# Questions for an antibody against trypanosomatid acyl carrier protein

Target, an acyl carrier protein from Trypanosomatidae: GSHMNDVLTRVLEVVKNFEKVDASKVTPESHFVKDLGLNALDVVEVVFAIEQEFILDIPDHDAEKIQSIPDAVEYIAQNPMAK

Starting antibody, heavy and light variable domains: VH: QVQLPESGPRLVKPSETLSLTCSVSGESITRENTRWTWIRQHPGKGLEWIGNIYYDGSTNYSPSLKTRLTISIDTSKNQFYLRLNSATAADTAVYYCARALGFLFRGKTNYYNDGVWGQGTTVTVSS VL: DIVMTQSPLSLPVTPGEPASISCRSSQSLVNSRGFINVDWYLQKPGQSPQLLIYLVSTRASGVPDRFSGSGSGTYFTLKISRVEAEDVGVYYCMQDRGGRLTFGQGTKVEIK

The two are predicted to dock like this:
């Protein structure tokens, strides 16, 4: 039922709570660099915060593909280890 | 910041066409993965969906209004329109336009309503 | 057509107390990608509706955290943890499966 909504809500909250992010600009379609103004190091830190929320260890090659809210949701949704 | 002012005649005679314009400012009406919506509220009543037009020009309409309803877009003016033929007193309402945004997931667009509405315009259908 | 049935239709409240409004759909609202698109709106007297919650549980920008949404399948709830005087108005749930929107009947919240 609402598993996908739960994943999306949690990703949004993690990103909204990131220190350098203006929470009012975060949407389900937000790109970390283009829409939220984050630099490459910030993106690494945001992805790490997402790992902590879902209790995951994302391999580097997958992590570098996560550049937006939808990217994160897609990865989390298909990962059977995500909590 | 995106704004959606509605405009059009406040008084429409029965049997005539009710015509409204929603002017989109702050973004292009052809932005990919957007949906533009008309909603109305009869006096003292709840909210009623009228219909949508998507960035690609496709539409879907409320079944109760479909036979009288046309929603169209003018990309050069950044506007979308409501036309409701054969107006009756039952069409008296406040008319709102609203926006939905979309995100890609598994190759398909998932729309959601992001809270951008016009201020509403009152239309009275009366002789 | 998908029917959204709200309960209660009238809700007198005391400031500082919690409030809860429910909405039930006539059929499952899960789309082919697993998402449910249910919103909650507040229409304050004399104003346009304002979005409180979208996608079942996501709080709209600027909405206080005393508002929360939850639900699955066909049953959805809006909760206000501590009602304030400014929260009076009519609350509407709305479903948006496939772009064919339907609203609940509204719940009038007022200070008793």
């Amino acid at each position: 039922g609402s598993h996908m909504n739960d994943v999306l809500t949690r990703v949004l909250e993690v990103v909204k709570n990131f220190e350098k992010v203006d929470a009012s600009k975060v949407t389900p379609e937000s790109h970390f660099v283009k829409d939220l103004g984050l630099n490459a190091l910030d993106v690494v830190e945001v992805v790490f915060a997402i790992e902590q929320e879902f209790i995951l260890d994302i391999p580097d090659h997958d992590a570098e593909k996560i550049q937006s809210i939808p990217d994160a949701v897609e990865y989390i949704a298909q990962n059977p280890m995500a909590k | 910041q995106v704004q959606l002012p509605e405009s059009g005649p406040r008084l429409v005679k029965p049997s005539e066409t009710l015509s409204l314009t929603c002017s989109v400012s702050g973004e292009s009406i052809t932005r990919e993965n957007t949906r533009w919506t008309w909603i109305r509220q009869h006096p003292g009543k709840g909210l009623e969906w009228i219909g949508n037009i998507y960035y690609d020009g496709s539409t879907n309409y409320s079944p109760s209004l479909k036979t009288r309803l046309t929603i169209s877009i003018d990309t050069s003016k950044n506007q979308f329109y409501l036309r409701l033929n054969s107006a009756t007193a039952a069409d008296t309402a406040v008319y709102y336009c609203a926006r939905a945004l979309g995100f890609l997931f598994r190759g398909k667009t998932n729309y959601y309503n992001d809270g951008v509405w016009g201020q509403g315009t009152t239309v009275t259908v009366s002789s | 057509d998908i029917v959204m049935t709200q309960s209660p239709l009238s809700l007198p409240v005391t400031p500082g107390e919690p409030a809860s409004i429910s909405c039930r759909s006539s059929q499952s609202l899960v789309n082919s990608r697993g998402f449910i698109n249910v919103d909650w709106y507040l229409q304050k007297p004399g104003q346009s509706p304002q979005l409180l919650i979208y996608l079942v549980s996501t709080r709209a920008s600027g909405v206080p955290d005393r508002f929360s949404g939850s639900g699955s399948g066909t049953y959805f709830t809006l909760k206000i943890s501590r009602v304030e005087a400014e929260d009076v108005g009519v609350y509407y749930c709305m479903q948006d499966r496939g772009g064919r929107l339907t609203f609940g009947q509204g719940t009038k919240v007022e200070i008793k």

What does the antibody face? Acyl carrier protein is a small helical protein that carries growing fatty acid chains. The modelled site combines the start of the target, G1 to K16, with the loop at T27, P28 and E29 and a later helix containing P70, V73, E74 and A77. It is a mixed surface, with greasy patches at M4, L8 and V73, and acidic groups at D6, E29 and E74.

How does the starting antibody sit there? In the heavy chain, R31 forms a salt bridge with target E29, F103 and F105 cover greasy surface, and R106 makes a backbone hydrogen bond to target E74. In the light chain, F35 rests on target M4 and L8, while the I36 and L55 backbones each hydrogen-bond to target N5. Residues are numbered sequentially along each chain, not by an antibody scheme.

All structures and binding effects here are computed estimates, and none has been tested in the laboratory. Each mutant is compared with the parent sequence, meaning the best design so far.

## 1. Heavy G102->K

What happens when a long, charged side chain replaces glycine in CDR-H3? In the parent sequence, heavy G102 makes only marginal contact with target E29.

Prediction: the mutant is expected to be a far weaker binder, so the parent sequence stays. The model gives no reliable placement for K102. Lysine's charge could in principle suit E29, so a likely problem is its bulk at a position that held no side chain.

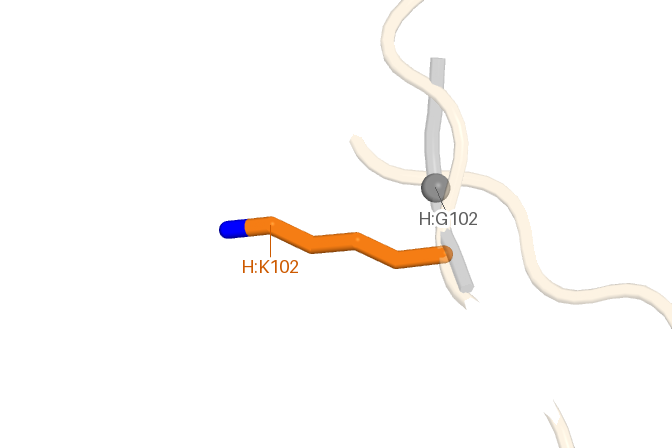
Heavy G102->K in close-up, with the old side chain in gray and the new one in orange; no target residue is near enough to be drawn. Each close-up shows one of several predicted models, with close polar atoms joined by dashes; the text follows the consensus of the predictions, so the two can differ.

## 2. Heavy F105->R

Can arginine stand in for phenylalanine further along CDR-H3? Heavy F105 lies against target M4, V73, E74 and A77.

Prediction: the calculation disfavors this mutation, and the parent sequence is kept. R105 has no dependable modelled position. The probable reason is that a charged group is a poor match for the greasy surface of M4, V73 and A77, even with acidic E74 close by.

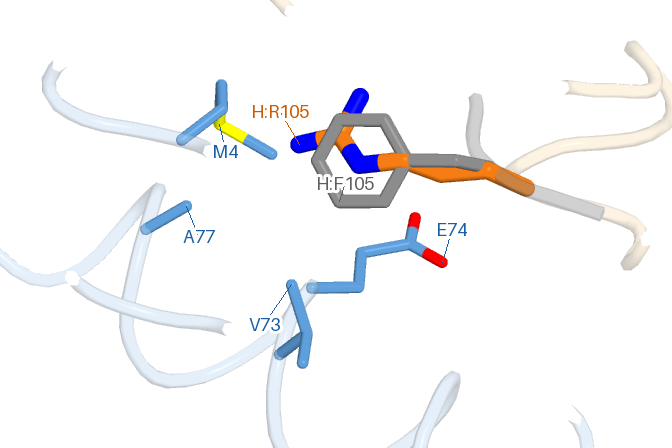
Heavy F105->R beside target M4, V73, E74 and A77.

## 3. Heavy Y112->N

What if the tyrosine near the end of CDR-H3 becomes asparagine? Heavy Y112 rests on target P28.

Prediction: the modelled interaction gets much weaker, and the parent sequence does not change. N112 cannot be placed with confidence. Asparagine is small and polar, so it probably cannot replace the broad aromatic surface that tyrosine offers to proline.

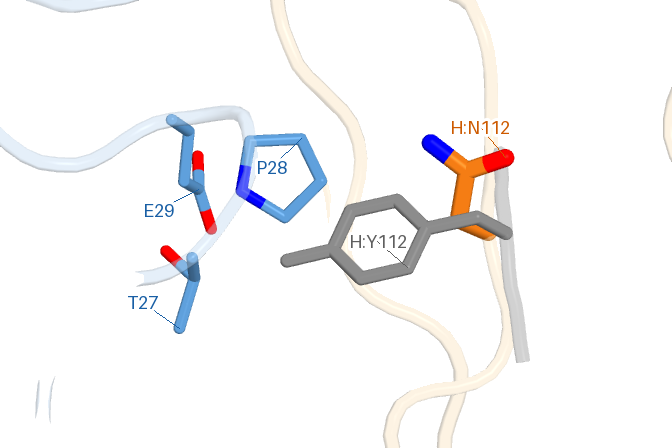
Heavy Y112->N beside target T27, P28 and E29.

## 4. Heavy L101->P

Does proline work in place of leucine at heavy position 101? In CDR-H3 of the parent sequence, L101 lies against target E29.

Prediction: the mutant ranks lower, and the parent sequence remains in place. The model does not settle on a trustworthy position for P101. Proline restricts the backbone, which may not suit this part of the loop, though the contacts alone cannot confirm that.

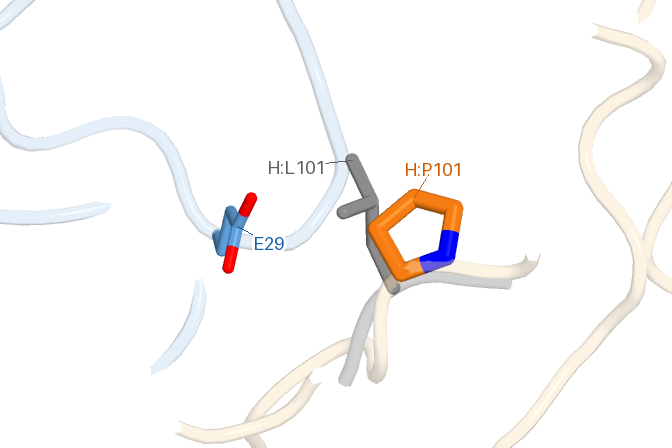
Heavy L101->P, laid onto the pose of the earlier design, beside target E29.

## 5. Light S57->L

What does leucine do in CDR-L2, where light S57 hydrogen-bonds to target T9?

Prediction: the mutant is predicted to bind far better, and it becomes the new parent sequence. The serine's hydrogen bond is gone, but L57 now covers target N5, D6 and T9. The likely gain is a larger buried surface, which would outweigh one lost polar contact.

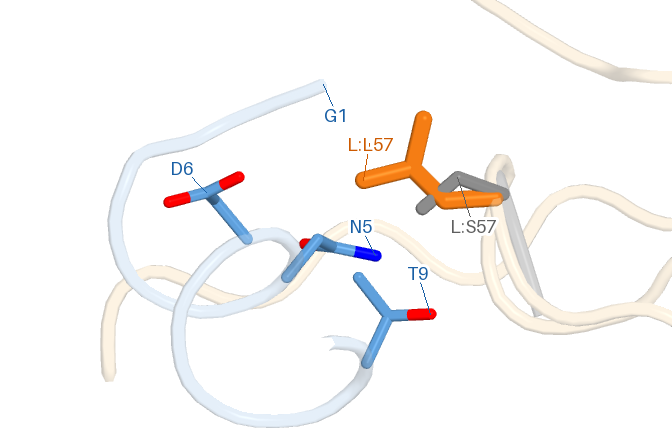
Light S57->L beside target G1, N5, D6 and T9.

## 6. Light R33->H

Does histidine suit CDR-L1 at light position 33? The arginine there makes only slight contact with target M4.

Prediction: the calculation favors this mutation, and the parent sequence now carries S57->L/R33->H in the light chain. H33 touches M4 as lightly as the arginine did. The listed contacts therefore do not explain the improvement.

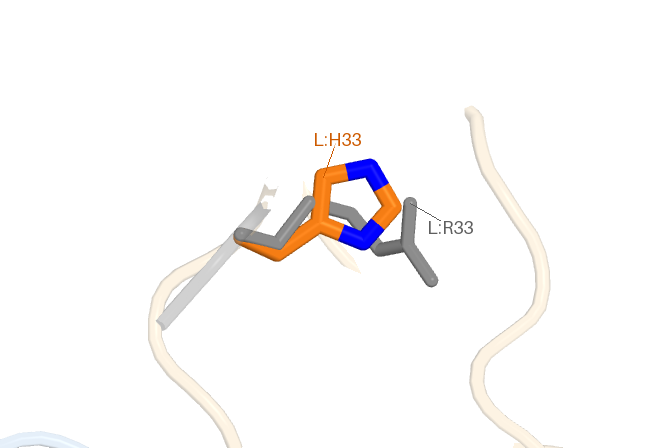
Light R33->H in close-up, with no target residue near enough to be drawn.

## 7. Light R59->Y

Is an aromatic residue useful at the far side of CDR-L2? Light R59 only grazes target K16.

Prediction: this mutant ranks far lower, so the parent sequence is unchanged. Y59 also only grazes K16. Losing an arginine beside a lysine might have been expected to ease repulsion, yet the prediction goes the other way, and the contacts offer no reason.

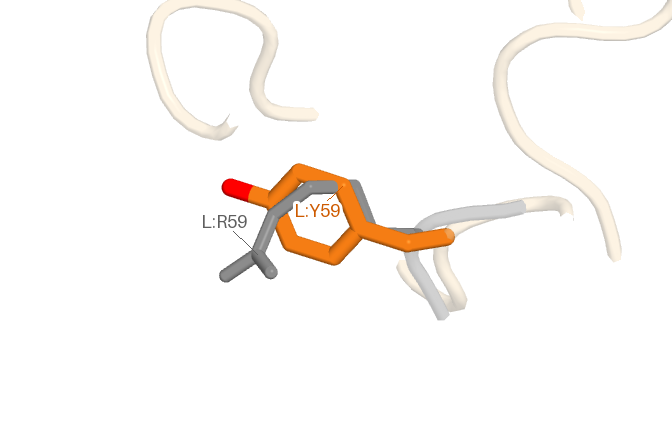
Light R59->Y in close-up, with no target residue near enough to be drawn.

## 8. Light I36->V

How much does one carbon matter in CDR-L1? Light I36 rests on target S2, and its backbone hydrogen-bonds to target N5.

Prediction: there is essentially no change in the modelled interaction, and the parent sequence keeps isoleucine. V36 retains the backbone hydrogen bond to N5 but loses the contact with S2. The shared backbone bond may be why the two residues score alike, with the side-chain contact adding little.

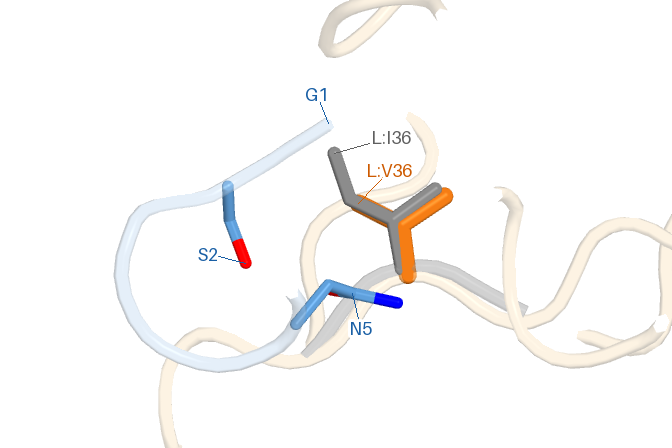
Light I36->V beside target G1, S2 and N5.

## 9. Light L57->S

What if light position 57 goes back to serine, now with H33 present? L57 covers target N5, D6 and T9.

Prediction: the mutant is expected to be a far weaker binder, and leucine stays in the parent sequence. S57 regains its hydrogen bond to target T9 but gives up the wider contact. Elsewhere, heavy Y112 loses its contact and hydrogen bond with target E29. Leucine's larger apolar surface again looks more useful than serine's polar group.

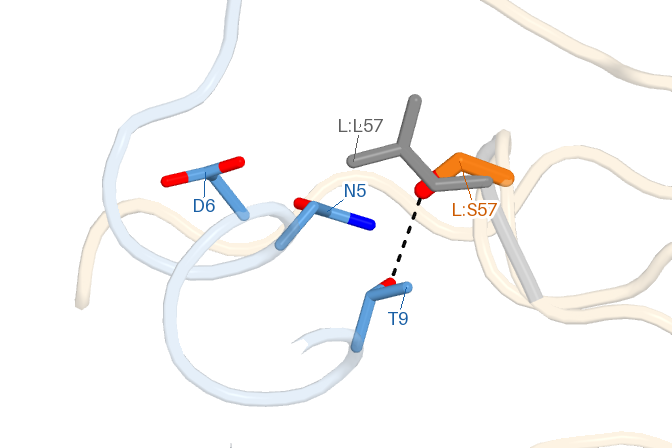
Light L57->S beside target N5, D6 and T9.

## 10. Heavy L104->F

Would a larger greasy residue help between heavy F103 and F105? Heavy L104 touches target P70 and E74 only at the margin.

Prediction: the modelled interaction gets weaker, and the parent sequence holds. F104 keeps a faint contact with P70 alone. Nearby, heavy F105 loses contact with target A77, and heavy Y112 loses both its contact and its hydrogen bond with target E29. The extra bulk may disturb these neighbors.

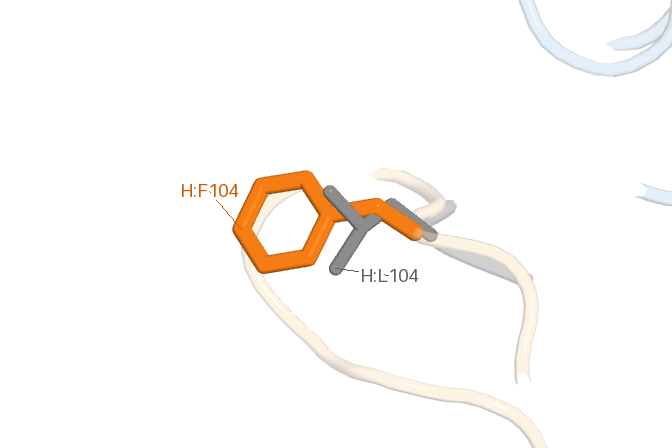
Heavy L104->F in close-up, with no target residue near enough to be drawn.

## 11. Heavy Y112->K

Could a positive charge serve at heavy position 112? In the current parent sequence, Y112 lies against target P28 and E29 and hydrogen-bonds to E29.

Prediction: the calculation strongly disfavors this mutation, so tyrosine remains. K112 has no reliable modelled placement. Lysine could attract acidic E29, but that evidently does not make up for the lost aromatic ring, consistent with the result for asparagine here.

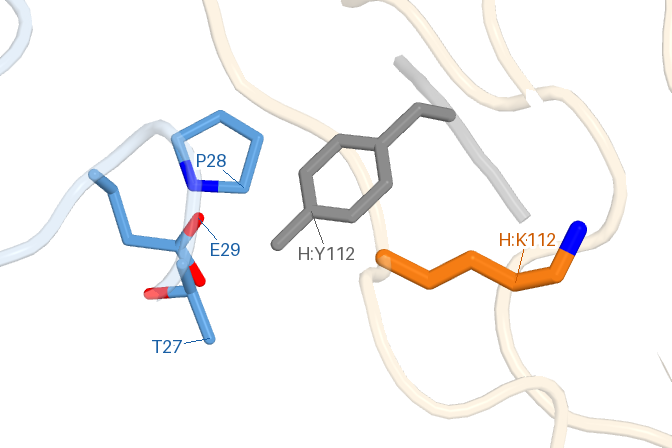
Heavy Y112->K, laid onto the pose of the earlier design, beside target T27, P28 and E29.

## 12. Light Y54->V

Is the aromatic ring needed at light position 54, a framework residue? Y54 rests on target P28.

Prediction: the mutant is predicted to bind worse, and the parent sequence keeps Y54. V54 has no lasting contact with the target, and heavy F105 also loses its contact with target A77. Valine is probably too small to cover P28.

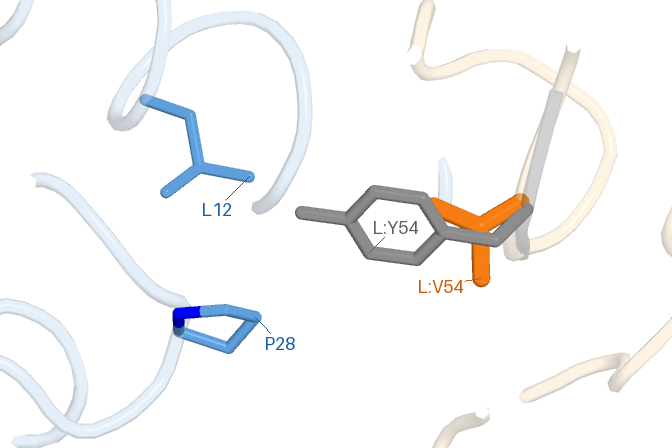
Light Y54->V beside target L12 and P28.

## 13. Light Y54->L

Does a longer greasy side chain do the job at the same position? The starting contact is again light Y54 against target P28.

Prediction: this mutant also ranks lower, leaving the parent sequence as it is. Like valine, L54 makes no steady contact with the target, and heavy F105 again loses target A77. Since neither aliphatic residue holds P28, the position seems to need tyrosine's larger aromatic side chain.

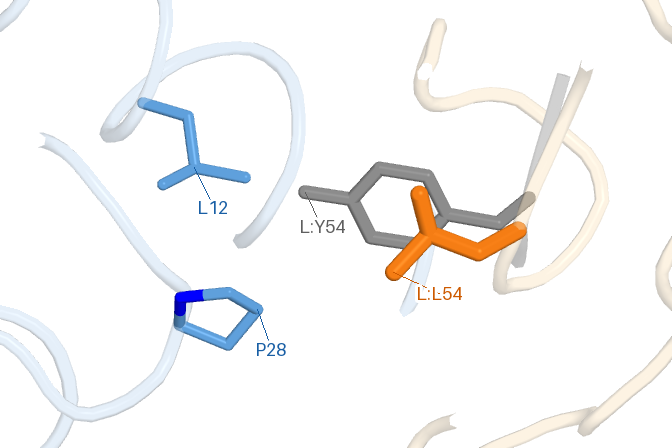
Light Y54->L beside target L12 and P28.

## 14. Light L57->Y

Can tyrosine offer even more surface at light position 57? The leucine there covers target N5, D6 and T9.

Prediction: the mutant is expected to be a much weaker binder, and L57 is retained. Y57 still rests on N5 and T9 but no longer on D6. Size alone is therefore not enough, and the bulkier, more polar tyrosine may simply fit this spot poorly.

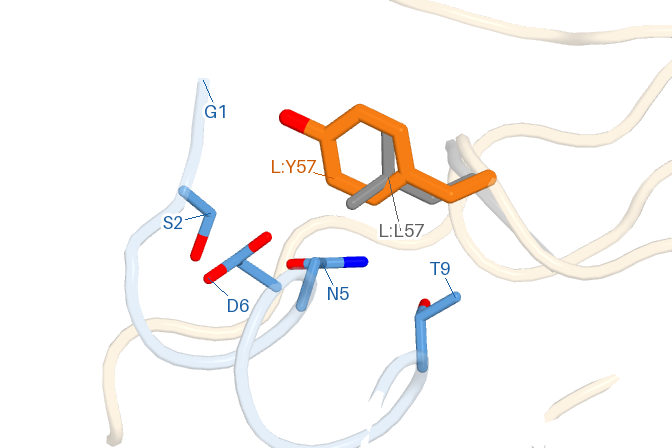
Light L57->Y beside target G1, S2, N5, D6 and T9.

## 15. Light T58->K

What does lysine do next door, where light T58 hydrogen-bonds to target T9?

Prediction: the modelled interaction gets far weaker, and threonine stays in the parent sequence. The model finds no dependable position for K58. A long, charged side chain is probably a poor substitute for a small polar one here, and target K16 nearby would repel it.

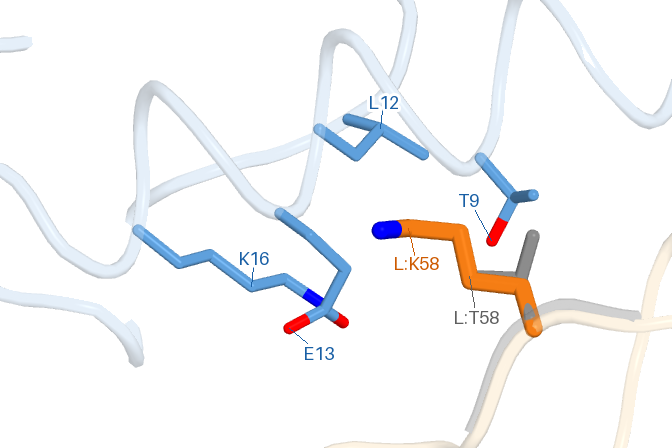
Light T58->K, laid onto the pose of the earlier design, beside target T9, L12, E13 and K16.

## 16. Heavy F105->M

If arginine is a poor match at heavy position 105, what about flexible, greasy methionine? F105 lies against target M4, V73, E74 and A77.

Prediction: the mutant ranks level with the parent sequence, which keeps phenylalanine. M105 rests on target P70 and V73 instead, while heavy F103 loses its contact with target L8. An apolar side chain seems to be what matters here, more than an aromatic one.

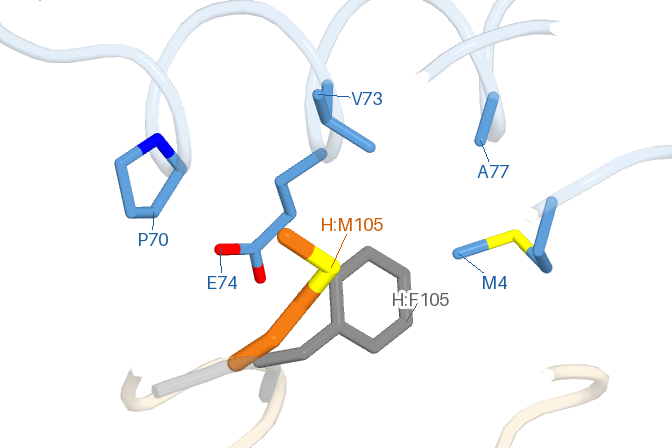
Heavy F105->M beside target M4, P70, V73, E74 and A77.

## 17. Heavy Y112->F

Does heavy Y112 need its hydroxyl group? It lies against target P28 and E29 and hydrogen-bonds to E29.

Prediction: binding is expected to be about the same, so the parent sequence keeps tyrosine. F112 loses the hydrogen bond but covers target T27, P28 and E29. Heavy F103 also gains contact with target P70, and light S61 with target S24. The aromatic ring appears to carry most of this position's value.

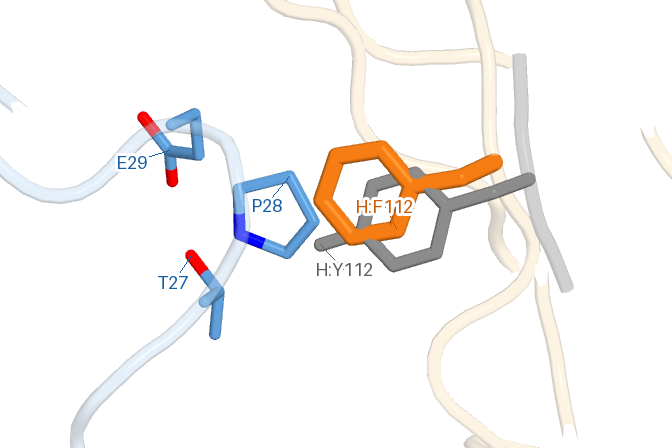
Heavy Y112->F beside target T27, P28 and E29.

## Which design leads, and what does this target want?

The overall best is the parent sequence with light S57->L/R33->H and an unchanged heavy chain. It is predicted to bind far better than the starting antibody.

Final antibody, heavy and light variable domains: VH: QVQLPESGPRLVKPSETLSLTCSVSGESITRENTRWTWIRQHPGKGLEWIGNIYYDGSTNYSPSLKTRLTISIDTSKNQFYLRLNSATAADTAVYYCARALGFLFRGKTNYYNDGVWGQGTTVTVSS VL: DIVMTQSPLSLPVTPGEPASISCRSSQSLVNSHGFINVDWYLQKPGQSPQLLIYLVLTRASGVPDRFSGSGSGTYFTLKISRVEAEDVGVYYCMQDRGGRLTFGQGTKVEIK

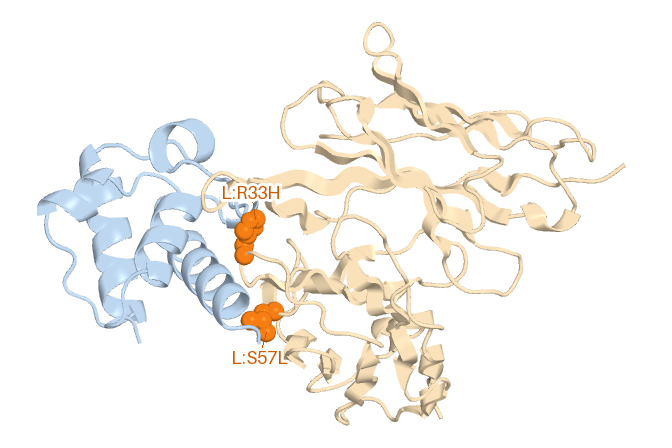
The whole final complex, with the target in pale blue, the antibody in pale orange and the side chains that differ from the start as orange spheres.

The predictions favor a leucine at light position 57, over target N5, D6 and T9; both serine and tyrosine rank far lower. Beside it, threonine at light position 58 is favored over lysine.

Around target P28, they favor aromatic rings. Heavy position 112 accepts tyrosine or phenylalanine but not asparagine or lysine, and light Y54 outranks valine and leucine. Heavy position 105, near target M4 and V73, wants an apolar side chain: phenylalanine and methionine rank alike, while arginine falls behind.

The predictions also advise against lysine at heavy G102, proline at heavy L101 and phenylalanine at heavy L104. At light position 36, isoleucine and valine are interchangeable. Histidine at light position 33 and arginine at light position 59 are favored too, but the contacts do not say why, so those two preferences are weaker guides for other designs.